Recognition of a bacterial acylphosphatase by a designed antibody Fv

The starting design was an antibody Fv of 232 residues, modelled with both its heavy chain (HC) and light chain (LC) against a bacterial acylphosphatase. All structures were predicted, and all binding outcomes were computed from them rather than measured.

Target sequence: MHHLHLVVGGRVQGVGFRVFTRQRARELGVLGTVRNLPNGTVEVRAEGAREALEQFRARVLAGPTYARVDLVEEYWDEGGSRHTDFRILA

Starting design: VH: EVQLVQSGAEVKKPGASVKVSCKASGYTSTIYFDHWVRQAPGQGLEWIGYISASNGRTTYARKFQGRVTMTADTSTSTVYMELSSLRSEDTAVYYCAREVLPPFEEVLYWGQGTLVTVSS VL: DVQVTQSPSSLSASVGDRVTITCRSSQSLLDEDADDDVSWYLHKPGKAPQLLIYEVSFRASGVPDRFSGSGSGTDFTLTISSLQPEDFATYYCQQLDDWIWTFGQGTKVEIK

A model of the two together, with the target as the first chain:
């Protein structure tokens, strides 16, 4: 199983980004989490098949209508499954 | 592997201040978030607040607002928690708990704890 | 302020017993978009707290499958299906909401 970790900046909080991200993950069968960070960025942790994660990455970086998404950090790894759904963390 | 090392035990008088440090050893991101938690004798765990090291943003529990200050030195991967106007009920073990971003393994690490004793 | 109350405050049990601890938050998450985010910790004197369960129901790495979590909204439960000698400790639930941590008052599990 592949894992993708993203941190995105720009205008990504208060614009529906986390709900958008969860919806994209569910459409692609991607599991993981999304949360706002106190430094104004958003963290996305995702797991799934490599091809699904690459499509998911592209959709997340496009973002919803009111977002301006800047990639801050991207990390890929392989590992076991850590999630059973895609969740928005508080 | 990431390991957090806190500064050593402190003995203080009422009215003084104490400053506890929390430094990572091993590899860590320059983006990290430290929570501080204490446990007084015979009491439960009590959250004090957190700091976002990269931008210095802090949030403190209401009980501690006005007495606690957290600061970060990202060049040394260190956070400081300073508690002022100490009272005997501030006697506790103080823990830092640090969230780091990558990798996908453990993302929350705890320091070993620092005993602060406030006695007259 | 959010208050988190655990029940019971203490209990006595024997090895092999099933133990259930409940955690009740005084209010729902302020973050209306977020899913519930509750953790459970084991704490022994002289050691840092040990994470057992995160995101309501997921076991942390290395945590035995006798530990399970469940719940939603304001009510959450930790279950130990068959208590072992190393499980006698104090347990804390923790609600996470907008990076704020709120601990329950703790539940001490003692040998009967």
């Amino acid at each position: 199983m592949h894992h993708l970790h993203l941190v995105v900046g720009g205008r990504v909080q208060g614009v529906g980004f986390r709900v958008f991200t969860r919806q994209r993950a569910r459409e692609l069968g991607v599991l993981g989490t999304v949360r706002n960070l106190p430094n104004g960025t958003v963290e996305v942790r995702a797991e799934g098949a490599r091809e699904a994660l690459e499509q998911f990455r592209a959709r997340v970086l496009a973002g919803p209508t009111y977002a301006r998404v800047d990639l801050v950090e991207e990390y890929w790894d392989e590992g076991g499954s850590r999630h059973t759904d895609f969740r928005i963390l508080a | 592997e990431v390991q957090l090392v806190q500064s050593g035990a402190e003995v203080k008088k009422p009215g003084a201040s104490v400053k506890v440090s929390c430094k990572a050893s091993g590899y860590t991101s320059t983006i990290y978030f430290d929570h501080w938690v204490r446990q007084a004798p015979g009491q439960g765990l009590e959250w004090i607040g957190y700091i976002s090291a990269s931008n210095g943003r802090t949030t403190y529990a209401r009980k501690f607002q006005g007495r606690v200050t957290m600061t970060a030195d990202t060049s040394t991967s260190t956070v400081y928690m300073e508690l002022s106007s100490l009272r005997s009920e501030d006697t506790a073990v103080y823990y830092c708990a640090r969230e780091v971003l990558p990798p996908f393994e453990e993302v929350l690490y705890w320091g070993q704890g620092t005993l602060v004793t406030v006695s007259s | 302020d959010v208050q988190v109350t655990q029940s019971p405050s203490s209990l006595s049990a024997s090895v092999g017993d099933r133990v259930t601890i409940t955690c009740r938050s005084s209010q729902s998450l302020l973050d209306e978009d977020a899913d519930d985010d509750v953790s459970w910790y084991l704490h022994k004197p002289g050691k840092a707290p040990q994470l057992l369960i995160y995101e309501v129901s997921f076991r942390a790495s290395g945590v035995p499958d006798r530990f399970s979590g469940s719940g939603s909204g304001t009510d959450f439960t930790l279950t130990i299906s068959s208590l072992q000698p190393e499980d006698f400790a104090t347990y804390y639930c923790q609600q996470l909401d907008d990076w704020i941590w709120t601990f329950g008052q703790g539940t001490k599990v003692e040998i009967k």

Numbering is sequential along each chain, and residues without an HC or LC label belong to the target. HC F33, HC Y50, HC N55, HC R57 and LC W99 gathered around the target's L37, P38 and N39, where a strand runs into a loop. In CDR-H3, HC E99 paired with R35, while HC P102, HC P103 and HC F104 lay against Y75. CDR-L1 reached from the helix bearing R18 and R22 to the target's C-terminal segment, R87 to A90, where LC E55 of CDR-L2 also formed a salt bridge with R87.

Introduced into the starting design, HC S54->N + HC E105->D + LC A34->Y + LC E55->L severely compromised the predicted affinity. The mutant could not be placed reliably on the target, so its contacts were unknown. Leucine could not reproduce the salt bridge from LC E55 to R87, and tyrosine may have been too bulky where LC A34 had met A90. The two HC positions had made little or no contact, but no single mutation could be blamed.

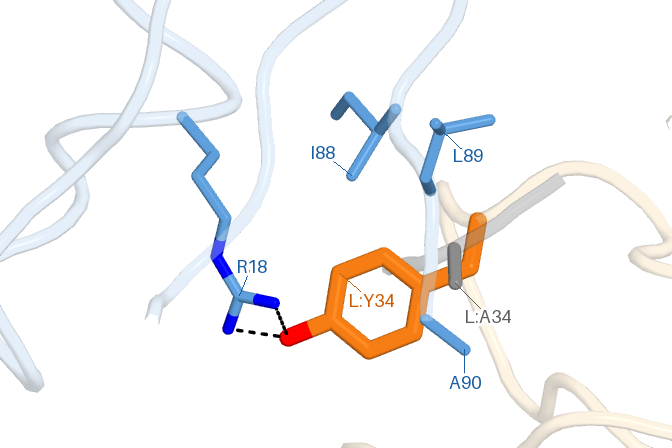
LC A34->Y near target R18, I88, L89 and A90, with the old side chain gray, the new one orange and target residues blue. Each close-up shows one of several predicted models, with close polar atoms joined by dashes; only those that persist from model to model count as bonds in the text.

Against the starting design, the LC D98->Y mutant lost on predicted affinity. This CDR-L3 position only grazed A90 with either side chain, so the ring found no new surface to cover. Its neighbour LC W99 shifted its packing from R35 to N36, suggesting that the cost was indirect.

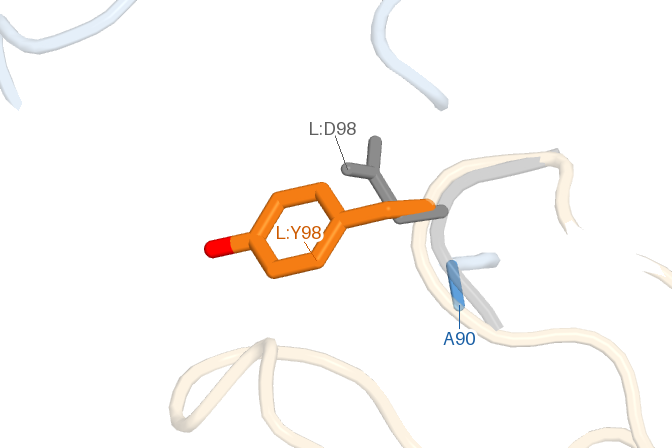
LC D98->Y beside target A90.

Applied to the starting design, HC N55->S + LC F58->I + LC L96->D + LC D97->Y was computed to be about neutral for binding, and was not kept. HC S55 still lay against N39. LC I58 settled on H83 and LC Y97 on A90, firming up marginal contacts, whereas LC D96 lost touch with the target. LC E55 moved its salt bridge from R87 to R45 and gained a backbone hydrogen bond with R87. Gains and losses may have cancelled.

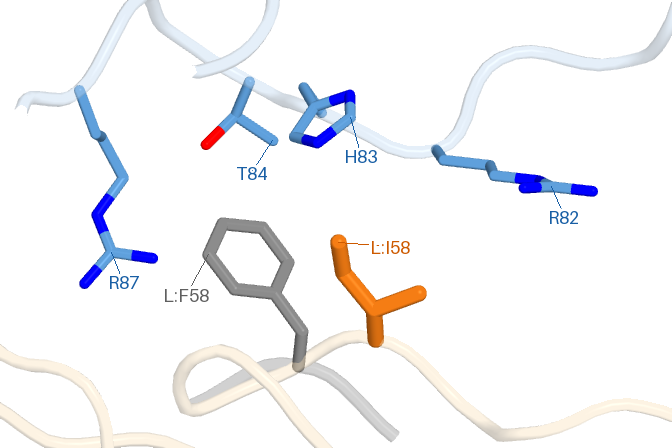
LC F58->I with target R82, H83, T84 and R87.

With HC F104->M installed, the Fv was predicted to bind about as well as the starting design, which was retained. The CDR-H3 phenylalanine had rested on H3, L4, H5, Y75 and D77, with a backbone hydrogen bond to R82, yet methionine made no consistent contact. That extensive patch apparently contributed less than its size suggested.

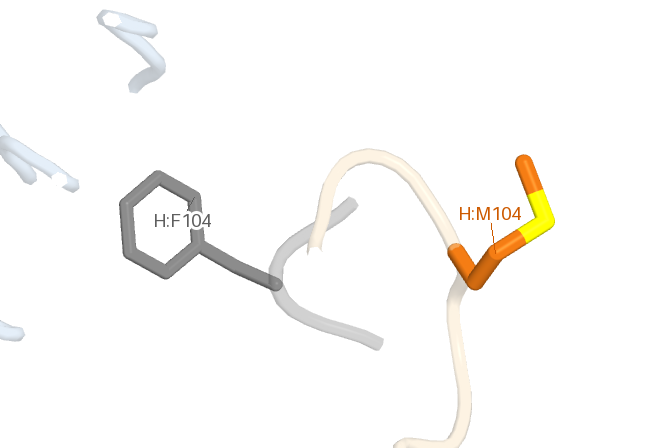
HC F104->M, with the old binder laid onto the new pose and no target residue close enough to draw.

After HC F104->Y, the modelled affinity was again on a par with the starting design, and the mutation was set aside. Tyrosine preserved the aromatic ring but only brushed R82. Like methionine, it gave up the original packing at no evident cost, which argued against this position being an anchor.

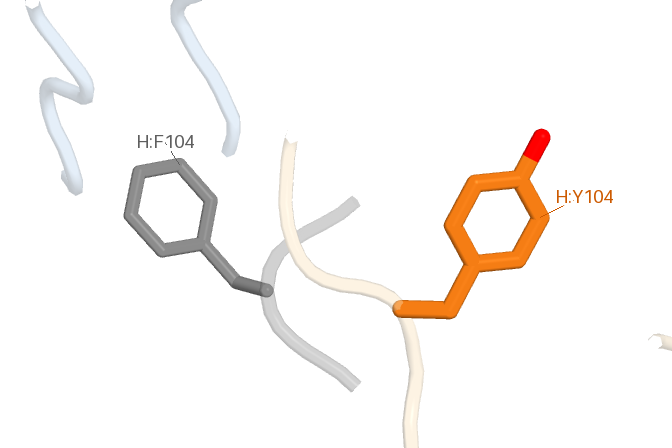
HC F104->Y, with the old binder superposed on the new pose and no target residue near enough to show.

Introduced into CDR-L1, LC A34->V improved the predicted affinity, and this mutant became the best design so far. Both residues packed against A90, but the branched valine plausibly covered the end of the target chain more fully. Distant changes may also have mattered. HC N55 gained hydrogen bonds to the backbone of P38 and N39, and HC I31 replaced HC F33 against L37. The improvement came despite the loss of a salt bridge between LC D31 and R18.

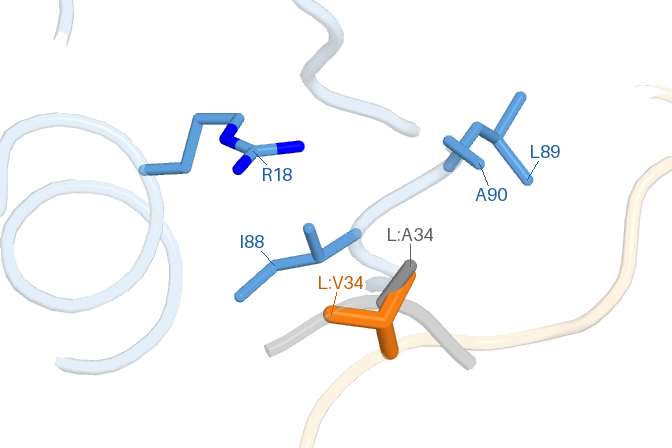
LC A34->V with target R18, I88, L89 and A90.

Against the best design so far, the HC F33->I mutant lost heavily on predicted affinity. Isoleucine still touched P38 from CDR-H1, so the local contacts did not explain the size of the loss. Aromatic faces stack well on proline rings, and a branched aliphatic group may have been a poor substitute. HC I31 also left L37, and salt bridges gained at R35 and R18 did not compensate.

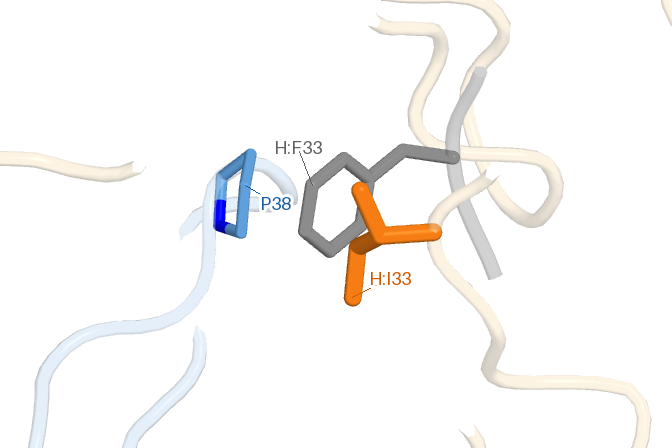
HC F33->I beside target P38.

Applied to the same design, HC S54->K + HC T58->A + LC V34->A + LC F58->I strongly disfavored binding in the model. Neither new CDR-H2 residue engaged the target, and nearby HC N55 lost its hydrogen bonds to P38 and N39. LC I58 gave up the packing that phenylalanine had made on R82 and H83. The restored LC A34 touched I88 and A90, and CDR-L1 salt bridges to R18 and R22 returned. Reversing the earlier valine mutation probably contributed to the loss, although its share was not isolated.

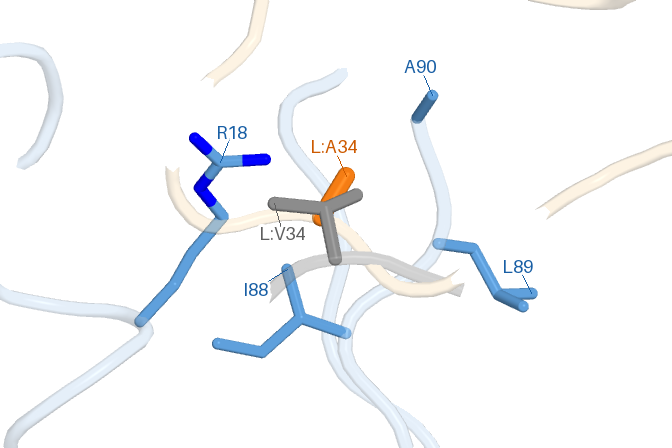
LC V34->A with target R18, I88, L89 and A90.

With HC R57->K + LC V56->T + LC F58->L + LC L96->N installed, the Fv was predicted to be a superior binder, and all four mutations were carried forward alongside LC V34. HC K57 rested on P38, which the arginine had by then only skimmed. In CDR-L2, LC T56 edged toward R87 and LC L58 stayed against R82, while LC N96 in CDR-L3 made no lasting contact. Elsewhere HC F33 regained L37, HC S54 hydrogen-bonded to N39 and HC E99 paired with R35. Better seating around the P38 loop was a plausible cause, but the credit belonged to the set.

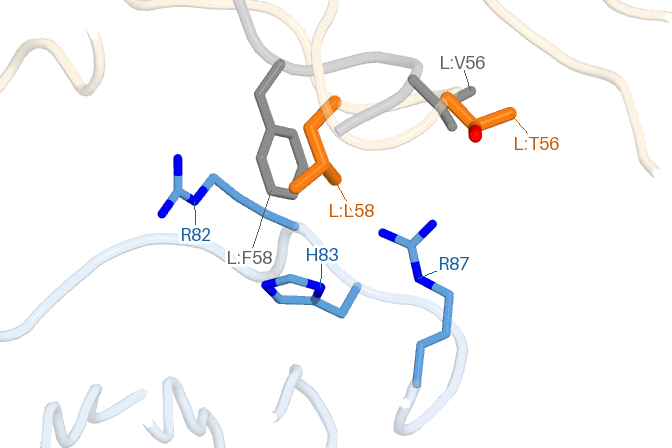
LC F58->L + LC V56->T with target R82, H83 and R87.

After LC D35->E, the predicted affinity was level with that of the new best design so far, and aspartate was retained. Glutamate kept the packing on R87 and the hydrogen bond between its own backbone and that of I88, losing only the side-chain bond to I88. Main-chain pairing depends little on side-chain length, which may explain the tolerance.

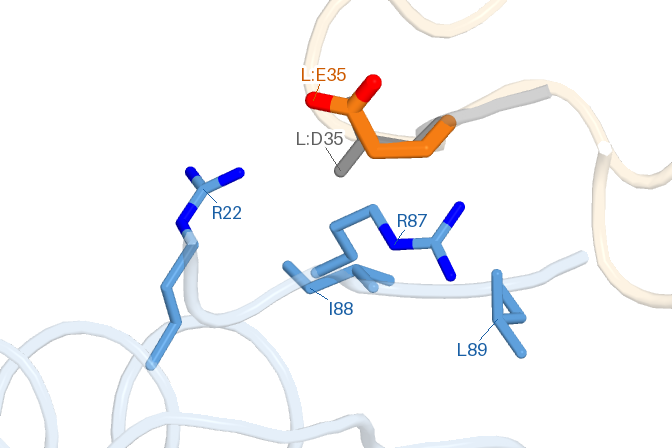
LC D35->E with target R22, R87, I88 and L89.

Introduced into CDR-H2, HC S52->D compromised the computed affinity. Serine had fitted against P38, whereas aspartate made only glancing contact with P38 and N39, and HC N55 lost both its hydrogen bond to P38 and its packing on N39. A carboxylate is costly to desolvate and probably suited this uncharged loop poorly. A new salt bridge from HC E99 to R45 did not make up the difference.

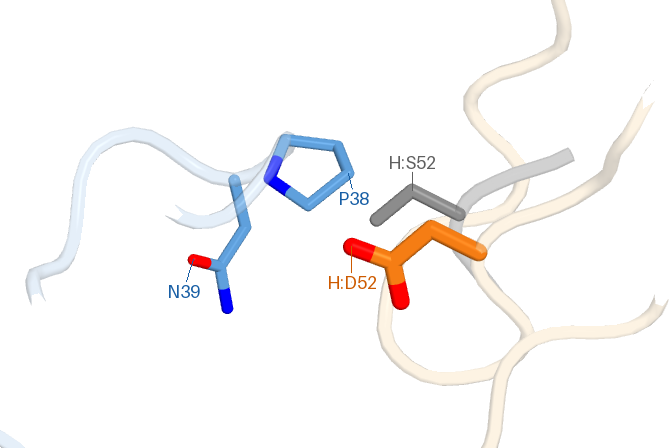
HC S52->D beside target P38 and N39.

Against the best design so far, the HC F33->L + HC Y50->W + LC V34->L + LC S57->Y mutant lost on predicted affinity. HC L33 kept P38 but released L37, and HC W50 stayed on P38. LC L34 exchanged L89 for I88 while keeping A90, and LC Y57 gained packing and a hydrogen bond with R87. The salt bridge from HC E99 to R35 disappeared. The result fitted a preference for an aromatic ring at HC position 33, although the accompanying mutations could also have been responsible.

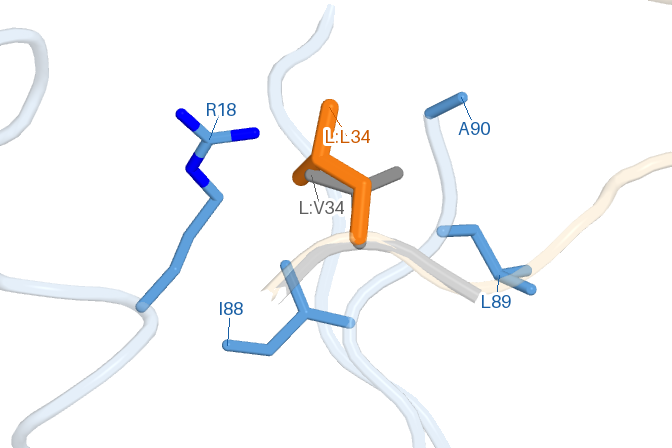
LC V34->L with target R18, I88, L89 and A90.

Applied to the best design so far, LC T56->D was predicted to be roughly binding-neutral and was not adopted. Aspartate turned a faint contact with R87 into a salt bridge, but adjacent LC E55 lost its own bridge to that arginine. In effect R87 changed partners, apparently for no net gain.

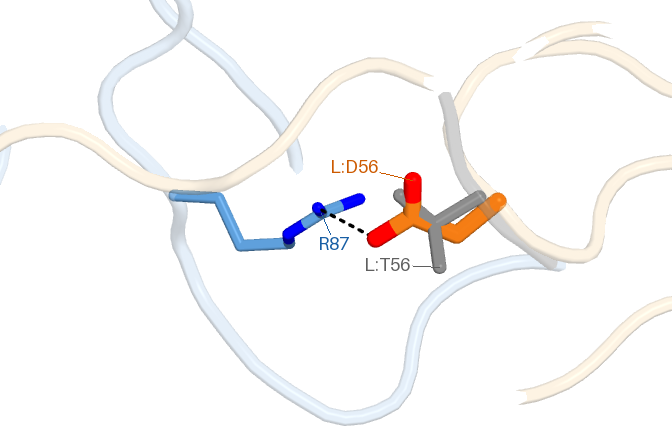
LC T56->D beside target R87.

With LC W99->Q installed, the Fv was modelled as a far inferior binder. Glutamine preserved the hydrogen bond to the backbone of N36 and still touched P38, but no longer covered R35 or L37. HC F33 also lost L37. Because the hydrogen bond survived, the value of this CDR-L3 tryptophan seemed to lie in the broad surface of its indole ring.

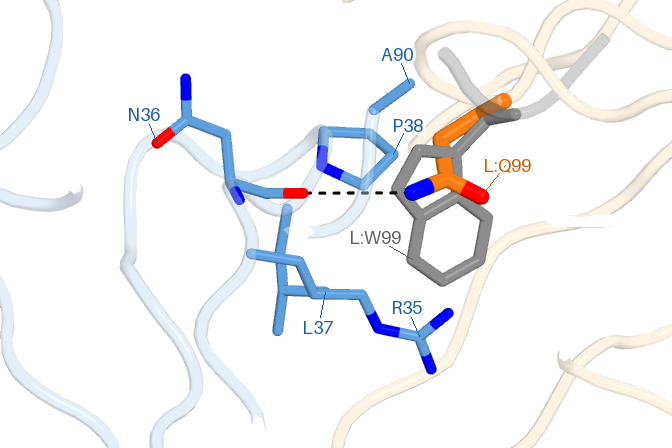
LC W99->Q with target R35, N36, L37, P38 and A90.

After LC D37->T, the Fv showed a predicted gain in affinity over the best design so far, and the mutation was kept. Aspartate had made no stable contact, and threonine only approached R87 and L89, so direct contacts explained little. Removing a charge from the very acidic CDR-L1 may have helped the loop settle. LC V34 extended its packing to I88, although LC D35 came close to the like charge of D85.

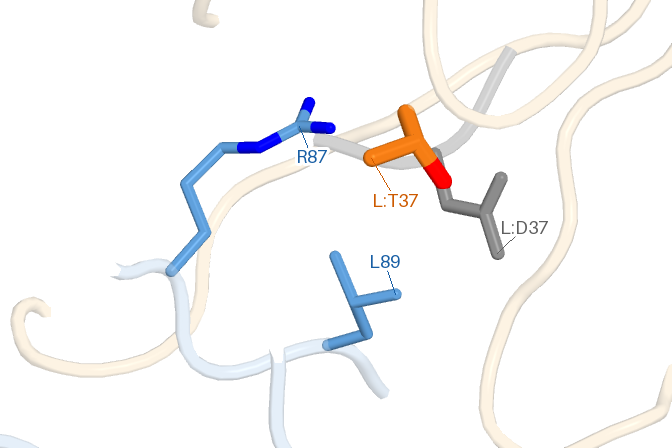
LC D37->T with target R87 and L89.

That mutant was the best design overall, with predicted binding far better than at the start. It carried HC R57->K + LC A34->V + LC D37->T + LC V56->T + LC F58->L + LC L96->N.

Final design: VH: EVQLVQSGAEVKKPGASVKVSCKASGYTSTIYFDHWVRQAPGQGLEWIGYISASNGKTTYARKFQGRVTMTADTSTSTVYMELSSLRSEDTAVYYCAREVLPPFEEVLYWGQGTLVTVSS VL: DVQVTQSPSSLSASVGDRVTITCRSSQSLLDEDVDDTVSWYLHKPGKAPQLLIYETSLRASGVPDRFSGSGSGTDFTLTISSLQPEDFATYYCQQNDDWIWTFGQGTKVEIK

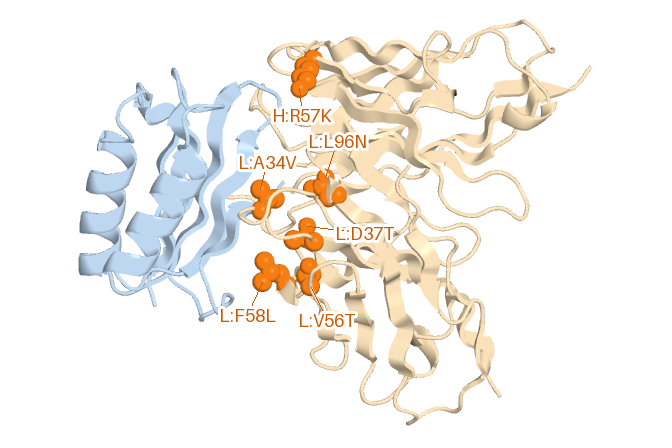
The final complex, with the target pale blue, the binder pale orange and side chains that differ from the start as orange spheres.

The predictions favored a binder that held two parts of this target. Around R35 to N39, they favored broad aromatic side chains at LC W99 and HC F33, where single nonaromatic replacements were very costly, and a small neutral residue at HC S52 over an acid. HC Y50, HC N55 and HC K57 completed the enclosure of P38, with HC E99 opposite R35. Along R87 to A90, they favored valine over alanine at LC position 34 and threonine over aspartate at LC position 37. There the best design also paired the backbone of LC D35 with I88 and set the acidic LC E55 against R45 and R87. Residues larger than valine at LC position 34 appeared only in losing combinations, which made them suspect without establishing a size limit.

Little was predicted to come from varying HC F104 or offering R87 a second acid, and extra salt bridges repeatedly failed to rescue mutants that had loosened their hold on L37 to N39. The changes most clearly to be avoided were those that stripped aromatic surface from that site or put a negative charge beside P38.